A binder for this site on the SseB protein N-terminal domain-containing protein from Myxococcus faced a problem of mixed chemistry. The target's helices placed leucine, isoleucine and valine side chains beside charged and polar ones, and the adjoining loops added an irregular stretch of backbone. Covering the nonpolar groups meant also accommodating polar neighbours that would otherwise be satisfied by water. All structures here were computed rather than measured, so every effect on binding is a prediction.

Target sequence: MSGDAPKKEAAETIVDRLKRVESVLPPEGQAYHVLEAQNDAGERAGLWMTGPKGGIPVFQSREAATEALRFVPSPQALGYDAAAVRWAVHSLSSDEFRNLFLNPGLTLFVVHSMNDSGIEAQPL

Starting design, a minibinder of 94 residues: MRKFEIKEESLDPENFEFEAFEDENGKKYPAIYAYVVAEDEDGEEAEFWIIVLASPDKVSLYVVGENGDHVEIAEEIIESLAERAREEYRKVYQ

This is the structural model for those sequences.
């Protein structure tokens, strides 16, 4: 009886994601974009917008991510640290994307639309 | 973002997985999936997965942290993990 069961389960998830990561990368010359918290000085807080079950919305264009800012609650309304005062768009490098996609505790959701009627998104 | 350094005592083979990585074409490569603990400058600990794929031509490194945190990994550690992955691979596929 070992305490390694959660580690083995996480490793299996990572292996499955590793098999897929290169196929889910954005087309060459494009990036996925996320919403990142900033402090009062406009400095990055190092925190991506993340839902309660580890879902991270990602956007296929900077314009879509920027438009989403009009509809998302503030970081503080979502319970983030007081230093996190606003969202800003951050374009993920390929390495940043790979690291997020491989994280077994997170799920990336591609947002196809966000408006007053709701959100259309699909998991990667 | 905080900078982390691997705690060398956490490089324990009991926390590693040695399953070969199979790509989309069915080719297999030596791989190691190392669960490690790292420490920032304040002594705060965090857990990371370090994934090393050791193909004949290159070594690929992936670092997976809980909050997108980064860990600096000495080249010697990367090379050691790659060689260990190759050793374990040879035990199975040679």
């Amino acid at each position: 009886m070992s305490g390694d069961a959660p580690k083995k389960e996480a490793a299996e998830t990572i292996v499955d994601r590793l098999k897929r990561v290169e196929s889910v990368l954005p087309p060459e010359g494009q990036a996925y974009h996320v919403l990142e918290a900033q402090n009062d000085a406009g400095e990055r807080a190092g925190l991506w917008m993340t839902g309660p079950k580890g879902g991270i919305p990602v956007f296929q264009s900077r314009e879509a991510a920027t438009e989403a800012l009009r509809f998302v609650p503030s970081p503080q309304a979502l319970g983030y640290d007081a230093a996190a005062v606003r969202w800003a768009v951050h374009s993920l490098s390929s390495d940043e994307f790979r690291n997020l996609f491989l994280n077994p505790g997170l799920t990336l959701f591609v947002v196809h639309s966000m408006n007053d009627s709701g959100i259309e998104a699909q998991p990667l | 973002m905080r900078k982390f350094e691997i705690k060398e005592e956490s490089l324990d083979p009991e926390n590693f997985e040695f399953e070969a990585f199979e790509d989309e074409n069915g080719k297999k490569y030596p791989a190691i999936y190392a669960y490690v603990v790292a420490e920032d400058e304040d002594g705060e600990e965090a857990e990371f997965w370090i994934i090393v794929l050791a193909s004949p031509d290159k070594v690929s490194l992936y670092v997976v942290g809980e909050n997108g945190d980064h860990v600096e990994i000495a080249e010697e550690i990367i090379e050691s993990l790659a060689e260990r992955a190759r050793e374990e691979y040879r035990k199975v596929y040679q």

In the starting model, binder Phe21, Tyr33, Ile51 and Leu53 lay against the target helix carrying Ile14, Val15, Leu18 and Lys19. Binder Trp49 spanned target Lys7, Ala10, Ala11 and Ile14, while binder Asn15 and Tyr35 also met Lys7. The binder segment from Tyr62 to Gly65 ran along target Arg98, Asn99, Leu102 and Asn103.

In step 1, the E14L/E17N/Y33S/L53V variant showed reduced predicted binding and could not be placed reliably on the target. Binder Tyr33 had rested on target Val15 and binder Leu53 on target Leu18, whereas the two glutamates had made little or no contact. Shortening both packing side chains probably left the helix poorly covered, although no substitution was tested separately. The starting design was kept.

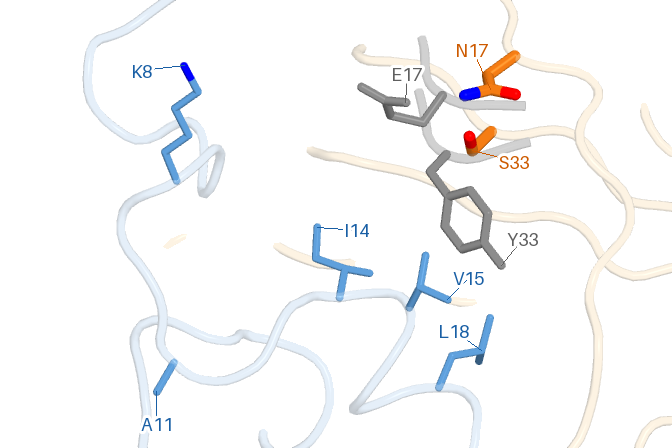
Binder substitutions Y33S and E17N near target Lys8, Ala11 and Val15, with old side chains in gray, new ones in orange and target residues in blue. Only one of the repeated predictions is pictured each time, with dashes for its possible hydrogen bonds; the text goes by what most predictions agree on, which may be fewer bonds.

Once G68P was made in step 2, the modelled interaction was strengthened. Binder Gly68, in a loop, had lacked a consistent partner, but the proline ring settled against target Asn99. The binder shifted, losing the packing of its Tyr35 on target Lys7 and of its Trp49 on target Lys7 and Ala11. Proline restricts the backbone where glycine leaves it free, so a stiffer loop with a new packing surface may have outweighed those losses. This became the best design so far.

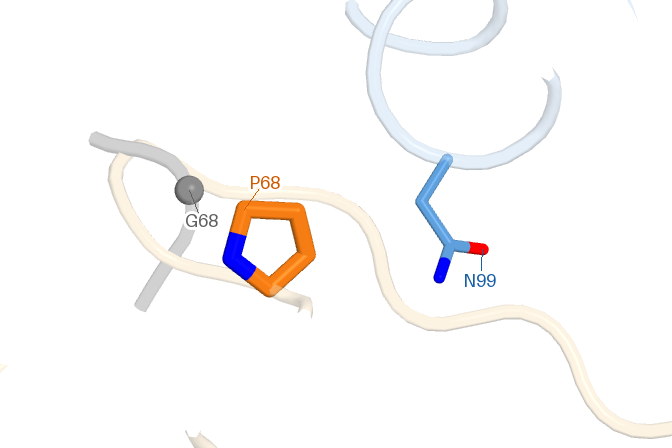
Binder substitution G68P beside target Asn99.

Model output for Y62F/V63E/D69N/H70R, in step 3, indicated severely impaired binding, with no dependable bound arrangement. Binder Tyr62 had lain against target Leu18, Arg98 and Leu102, and both the Val63 backbone and Asp69 of the binder had hydrogen-bonded to target Asn99. Binder His70 had only grazed target Gly46. Neutralizing Asp69 might have eased repulsion from nearby target Glu96, but any such benefit was apparently overwhelmed, perhaps by the new charge at binder position 63. The set was discarded.

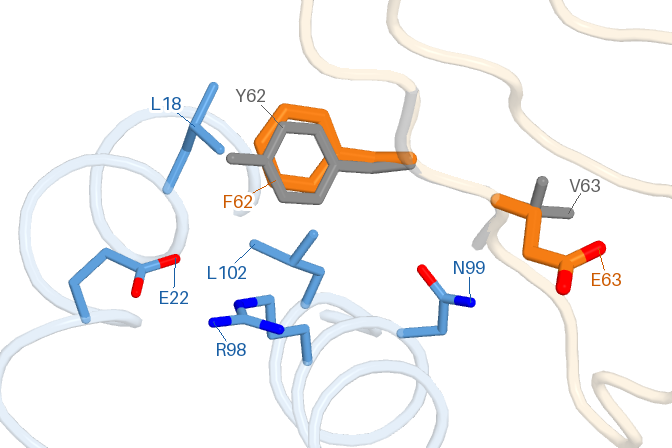
Binder substitutions Y62F and V63E, laid onto the earlier design's pose, with target Leu18, Arg98, Asn99 and Leu102.

For the V64T variant of step 4, the predicted strength of binding shrank. Binder Val64 had sat against target Leu102 and Asn103, and with threonine there the binder's placement became uncertain. Threonine has nearly the shape of valine but trades a methyl for a hydroxyl, which may have been poorly compensated for leaving water in this version of the loop. Valine stayed.

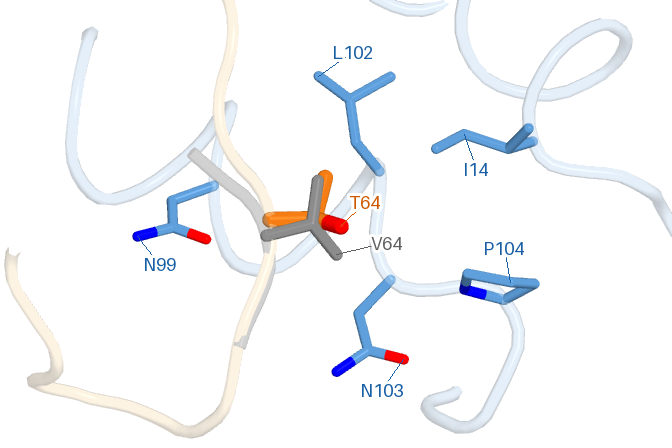
Binder substitution V64T near target Leu102, Asn103 and Pro104.

In step 5, the P68I variant showed sharply reduced binding in the model and was dropped. Binder Pro68 had leaned on target Asn99, while the isoleucine version found no trustworthy position on the target. Isoleucine offers ample nonpolar surface, so the result suggested that proline's compact ring or its hold on the backbone mattered more than hydrophobicity.

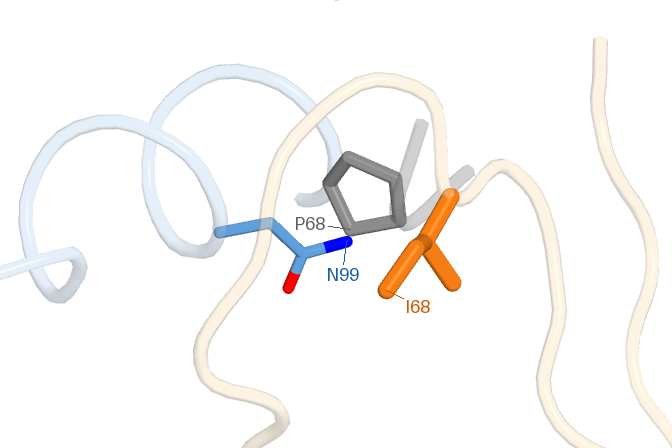
Binder substitution P68I beside target Asn99.

Once V63T was made in step 6, the predicted interaction was undermined and the complex became ill defined. Binder Val63 had hydrogen-bonded to target Asn99 through its backbone, which threonine could in principle also do. That contact therefore did not explain the loss, though added polarity on this strand may have contributed. The substitution was not kept.

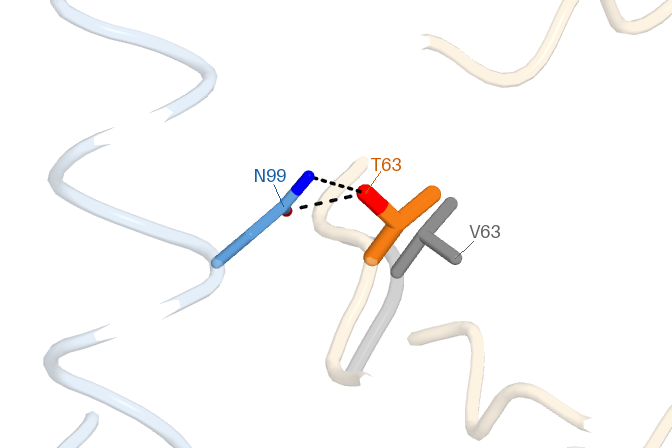
Binder substitution V63T beside target Asn99.

Model output for F18V/V64T, in step 7, indicated greatly impaired binding, again without a reliable placement. Binder Val64 had been the partner of target Leu102 and Asn103, whereas binder Phe18 had made no lasting contact. The pair fared worse than V64T alone, which hinted that Phe18 mattered indirectly, perhaps by supporting the binder's own fold. Both substitutions were set aside.

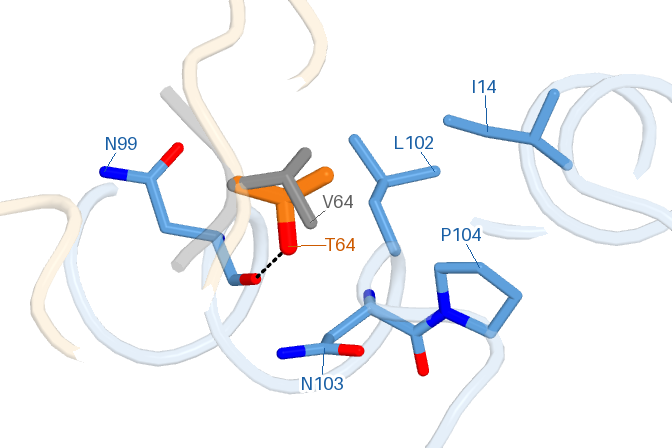
Binder substitution V64T with target Asn99, Leu102 and Asn103.

For the Y33F variant of step 8, the computed strength of binding fell. Binder Tyr33 had covered target Val15, and although phenylalanine retained the ring, no clear bound geometry emerged. The hydroxyl seemed to be useful, but it had shown no hydrogen bond to the target that would explain why. Tyrosine was retained.

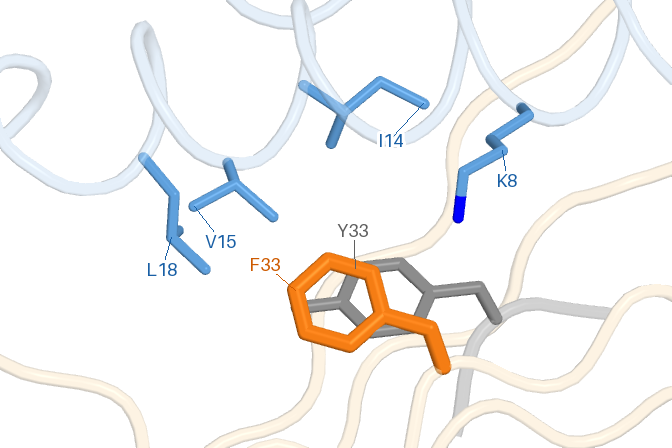
Binder substitution Y33F near target Ile14, Val15 and Leu18.

In step 9, the M1W variant showed reduced predicted binding. Binder Met1 had lain along target Arg44, which the tryptophan only brushed. A flexible methionine may follow the long arginine side chain more easily than a rigid indole can. New packing elsewhere, of binder Trp49 on target Ala10 and binder Ile51 on target Ile14, did not make up the difference. The best design so far still carried only G68P.

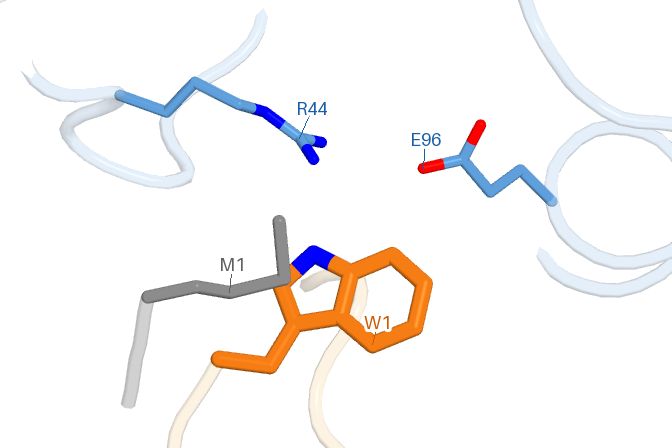
Binder substitution M1W with target Arg44 and Glu96.

Once S10E/V64T/G65L/N67T was introduced in step 10, the modelled interaction was greatly strengthened. Binder Thr64 kept valine's packing against target Leu102 and Asn103 and added a backbone hydrogen bond to Asn103. The other new side chains did little directly: binder Leu65 skimmed target Leu100, binder Thr67 skimmed target Gly46 and Trp48, and binder Glu10, like the serine before it, had no regular partner. The binder also moved, bringing its Glu19 onto target Val15 and its Trp49 onto target Pro104, while its Tyr33 passed from target Val15 to Ile14.

Since V64T alone had been unfavorable, its effect appeared to depend on its companions. Replacing the flexible binder Gly65 could have reshaped the loop, but no single substitution could be credited. All four were carried forward.

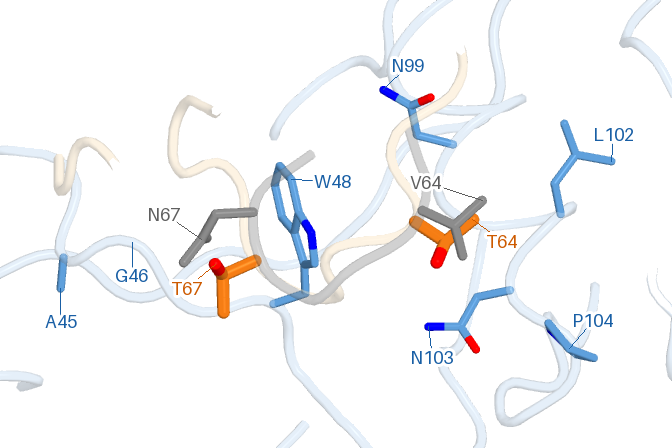
Binder substitutions V64T and N67T with target Gly46, Trp48, Leu102 and Asn103.

Model output for F21Y/E47D/V63A/E66R, in step 11, indicated badly impaired binding and left the binder's position unresolved. Binder Phe21 had covered target Val15, Leu18 and Lys19. Binder Val63 and Glu66 had made backbone hydrogen bonds to target Asn99 and Trp48, respectively, with Glu66 also resting on target Leu106; binder Glu47 had no persistent contact. A hydroxyl at the nonpolar patch, a weaker strand former at position 63 and a reversed charge at position 66 were all plausible causes. None of the four was kept.

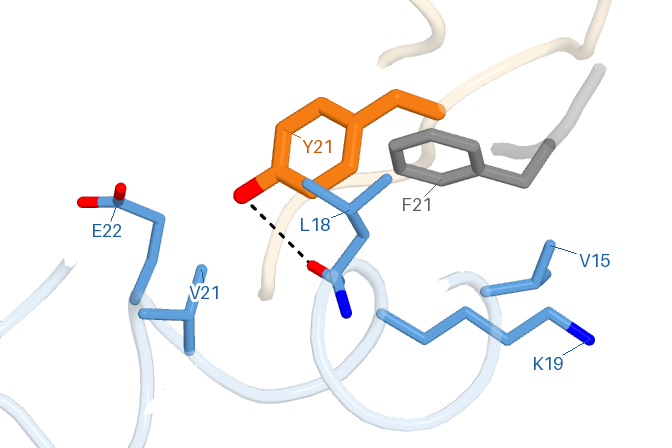
Binder substitution F21Y near target Val15, Leu18 and Lys19.

For the Y33M variant of step 12, the predicted strength of binding dropped steeply. Binder Met33 reached both Ile14 and Val15 of the target, where tyrosine had engaged Ile14. However, packing was lost between binder Phe21 and target Val15, binder Trp49 and target Pro104, and binder Ile51 and target Leu18. Tyrosine may have helped hold the surrounding face in register, and the earlier Y33F result suggested that a ring alone was not enough. Tyr33 stayed.

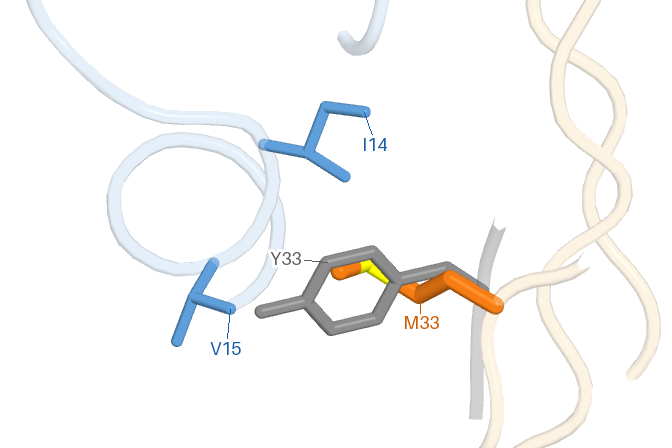
Binder substitution Y33M beside target Ile14 and Val15.

In step 13, the E66L variant showed much weaker computed binding, with no convincing docked arrangement, and was rejected. Binder Glu66 had contacted target Leu106 and made a backbone hydrogen bond to target Trp48. Leucine might seem a natural partner for Leu106, but glutamate can pack through its methylene groups while leaving its charged tip in water, a combination that may have suited this loop better.

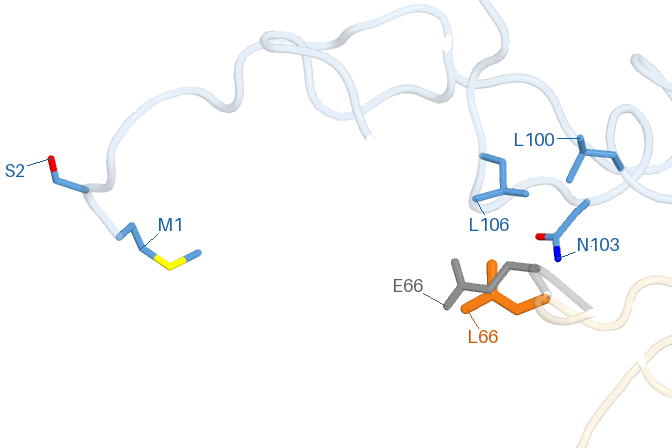
Binder substitution E66L with target Leu100, Asn103 and Leu106.

Once K3R was made in step 14, the predicted interaction was severely undermined. Neither lysine nor arginine at binder position 3 held a contact with the target, yet binder Trp49 came away from target Pro104 and binder Ile51 from target Leu18. The local contacts did not explain so large an effect from a substitution that preserved charge. Lysine was retained.

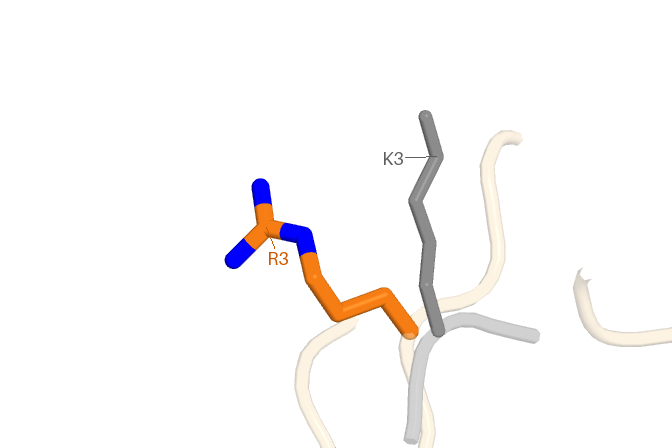
Binder substitution K3R, with no target residue near enough to be drawn.

Model output for P30A/A31V, in step 15, indicated improved binding. Binder Ala31 had scarcely reached target Leu18, whereas the larger valine packed against it, and binder Leu53 also closed onto that leucine. Binder position 30 had no stable target contact before or after. Valine probably filled space at the nonpolar patch, while removing proline may have made the strand more regular, but the two effects were not separated. Both substitutions entered the best design so far.

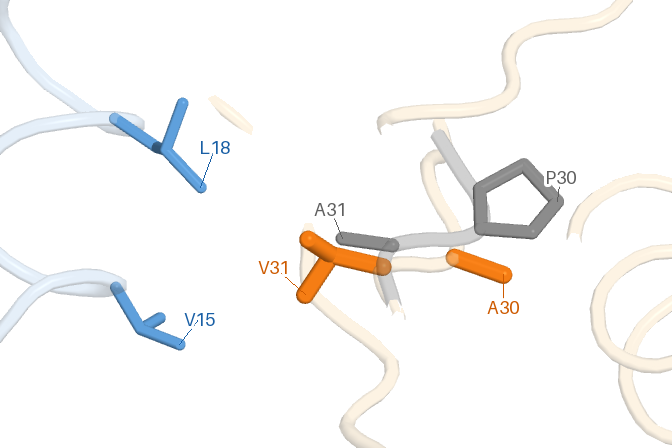
Binder substitutions A31V and P30A with target Val15 and Leu18.

For the P68E/D69S variant of step 16, the modelled strength of binding shrank drastically. By this stage binder Pro68 lay against target Gly46, Leu47 and Trp48, and glutamate managed only a glancing contact with Trp48. Binder position 69 remained marginal, moving from target Gly46 toward Glu96 and Asn99. The binder shifted and its Met1 left target Arg44. Loss of the proline's fit against the target loop seemed the likelier cause, though D69S could have contributed. The pair was discarded.

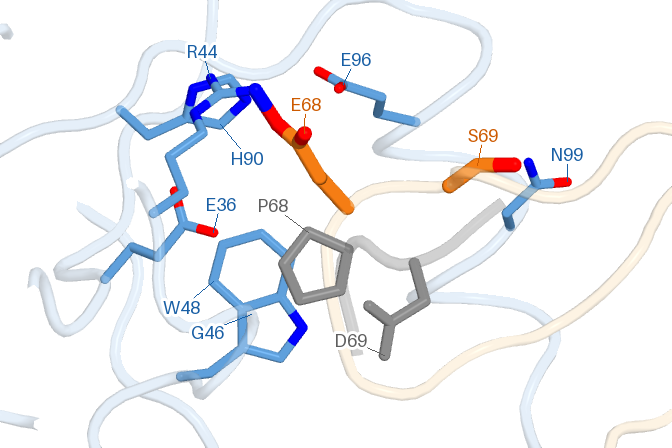
Binder substitutions P68E and D69S with target Arg44, Gly46, Trp48, Glu96 and Asn99.

In step 17, the P68G variant showed reduced predicted binding. The restored binder glycine made a backbone hydrogen bond to target Asn99 but gave up the packing on target Gly46, Leu47 and Trp48, and binder Met1 again lost target Arg44. The hydrogen bond apparently did not repay the loss of the ring and its rigidity. Proline, now favored over glycine in two different backgrounds, was kept.

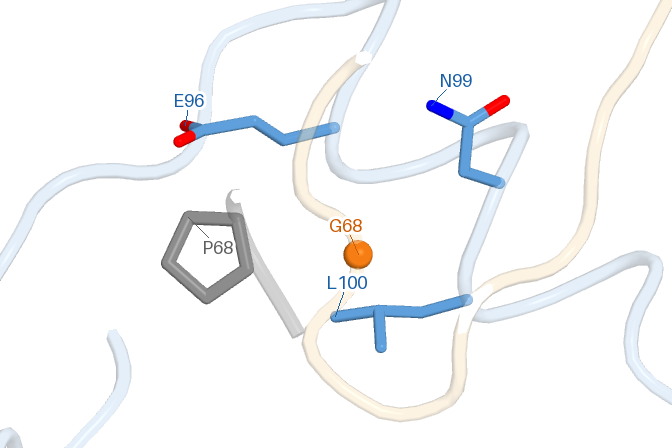
Binder substitution P68G, with the old binder laid onto the new pose, near target Glu96, Asn99 and Leu100.

Once E24D/V63N was introduced in step 18, the computed interaction was weakened. Binder Glu24 had lain against target Arg20 and hydrogen-bonded to target Ser23, and aspartate, one methylene shorter, kept neither contact. Binder Asn63 preserved the backbone hydrogen bond to target Asn99. Lost reach at position 24 was the most visible explanation, but asparagine is also a poorer strand former than valine and may have shared the cost. Neither was adopted.

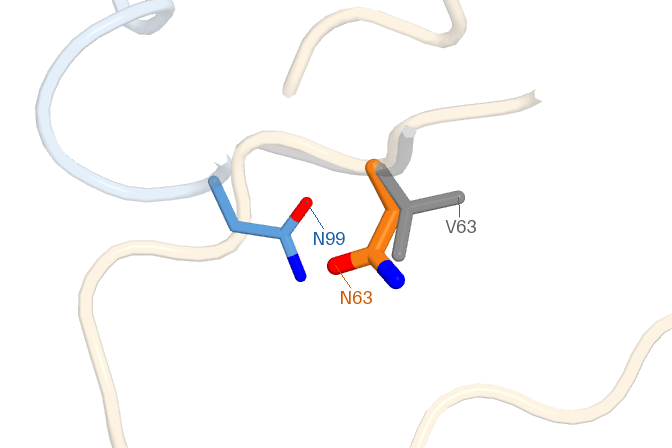
Binder substitution V63N beside target Asn99.

The best design overall was that of step 15, carrying S10E/P30A/A31V/V64T/G65L/N67T/G68P. It was predicted to bind far better than the starting design, and its interface was modelled with confidence.

Final sequence: MRKFEIKEEELDPENFEFEAFEDENGKKYAVIYAYVVAEDEDGEEAEFWIIVLASPDKVSLYVTLETPDHVEIAEEIIESLAERAREEYRKVYQ

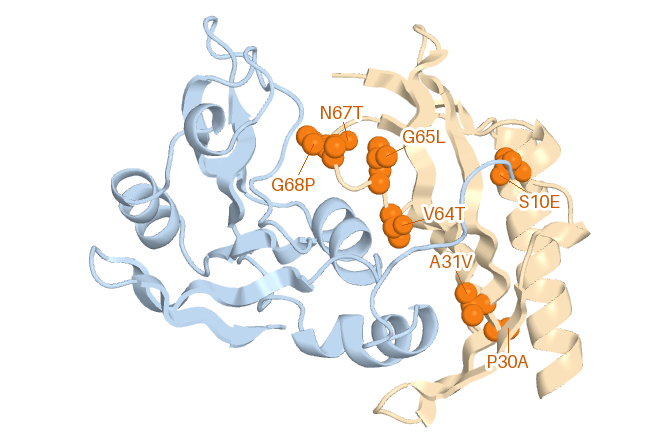
The whole final complex, with the target in pale blue, the binder in pale orange and side chains that differ from the start as orange spheres.

Taken together, the predictions favored a binder that covered target Ile14, Val15 and Leu18 with aromatic and branched nonpolar side chains. Binder Phe21, Val31 and Leu53 gathered around Leu18, while binder Tyr33, Trp49 and Ile51 met Ile14, with tyrosine preferred at position 33 over phenylalanine or methionine. Beside this patch, binder Tyr62 lay on target Arg98 and Leu102, and binder Val63 and Thr64 made backbone hydrogen bonds to target Asn99 and Asn103. Every variant that replaced Val63 fared worse, and Thr64 was favored only alongside S10E/G65L/N67T.

Around the edge, the models preferred proline at binder position 68 against the target loop from Gly46 to Trp48, glutamate at position 66 beside target Leu106, and a flexible methionine at position 1 along target Arg44. Binder position 24 appeared to need glutamate's length to reach target Arg20 and Ser23. The predictions argued against shrinking the side chains over the helix, replacing the loop proline, adding hydrophobic bulk at binder positions 1, 66 or 68, and assuming that a conservative substitution away from the interface would be harmless.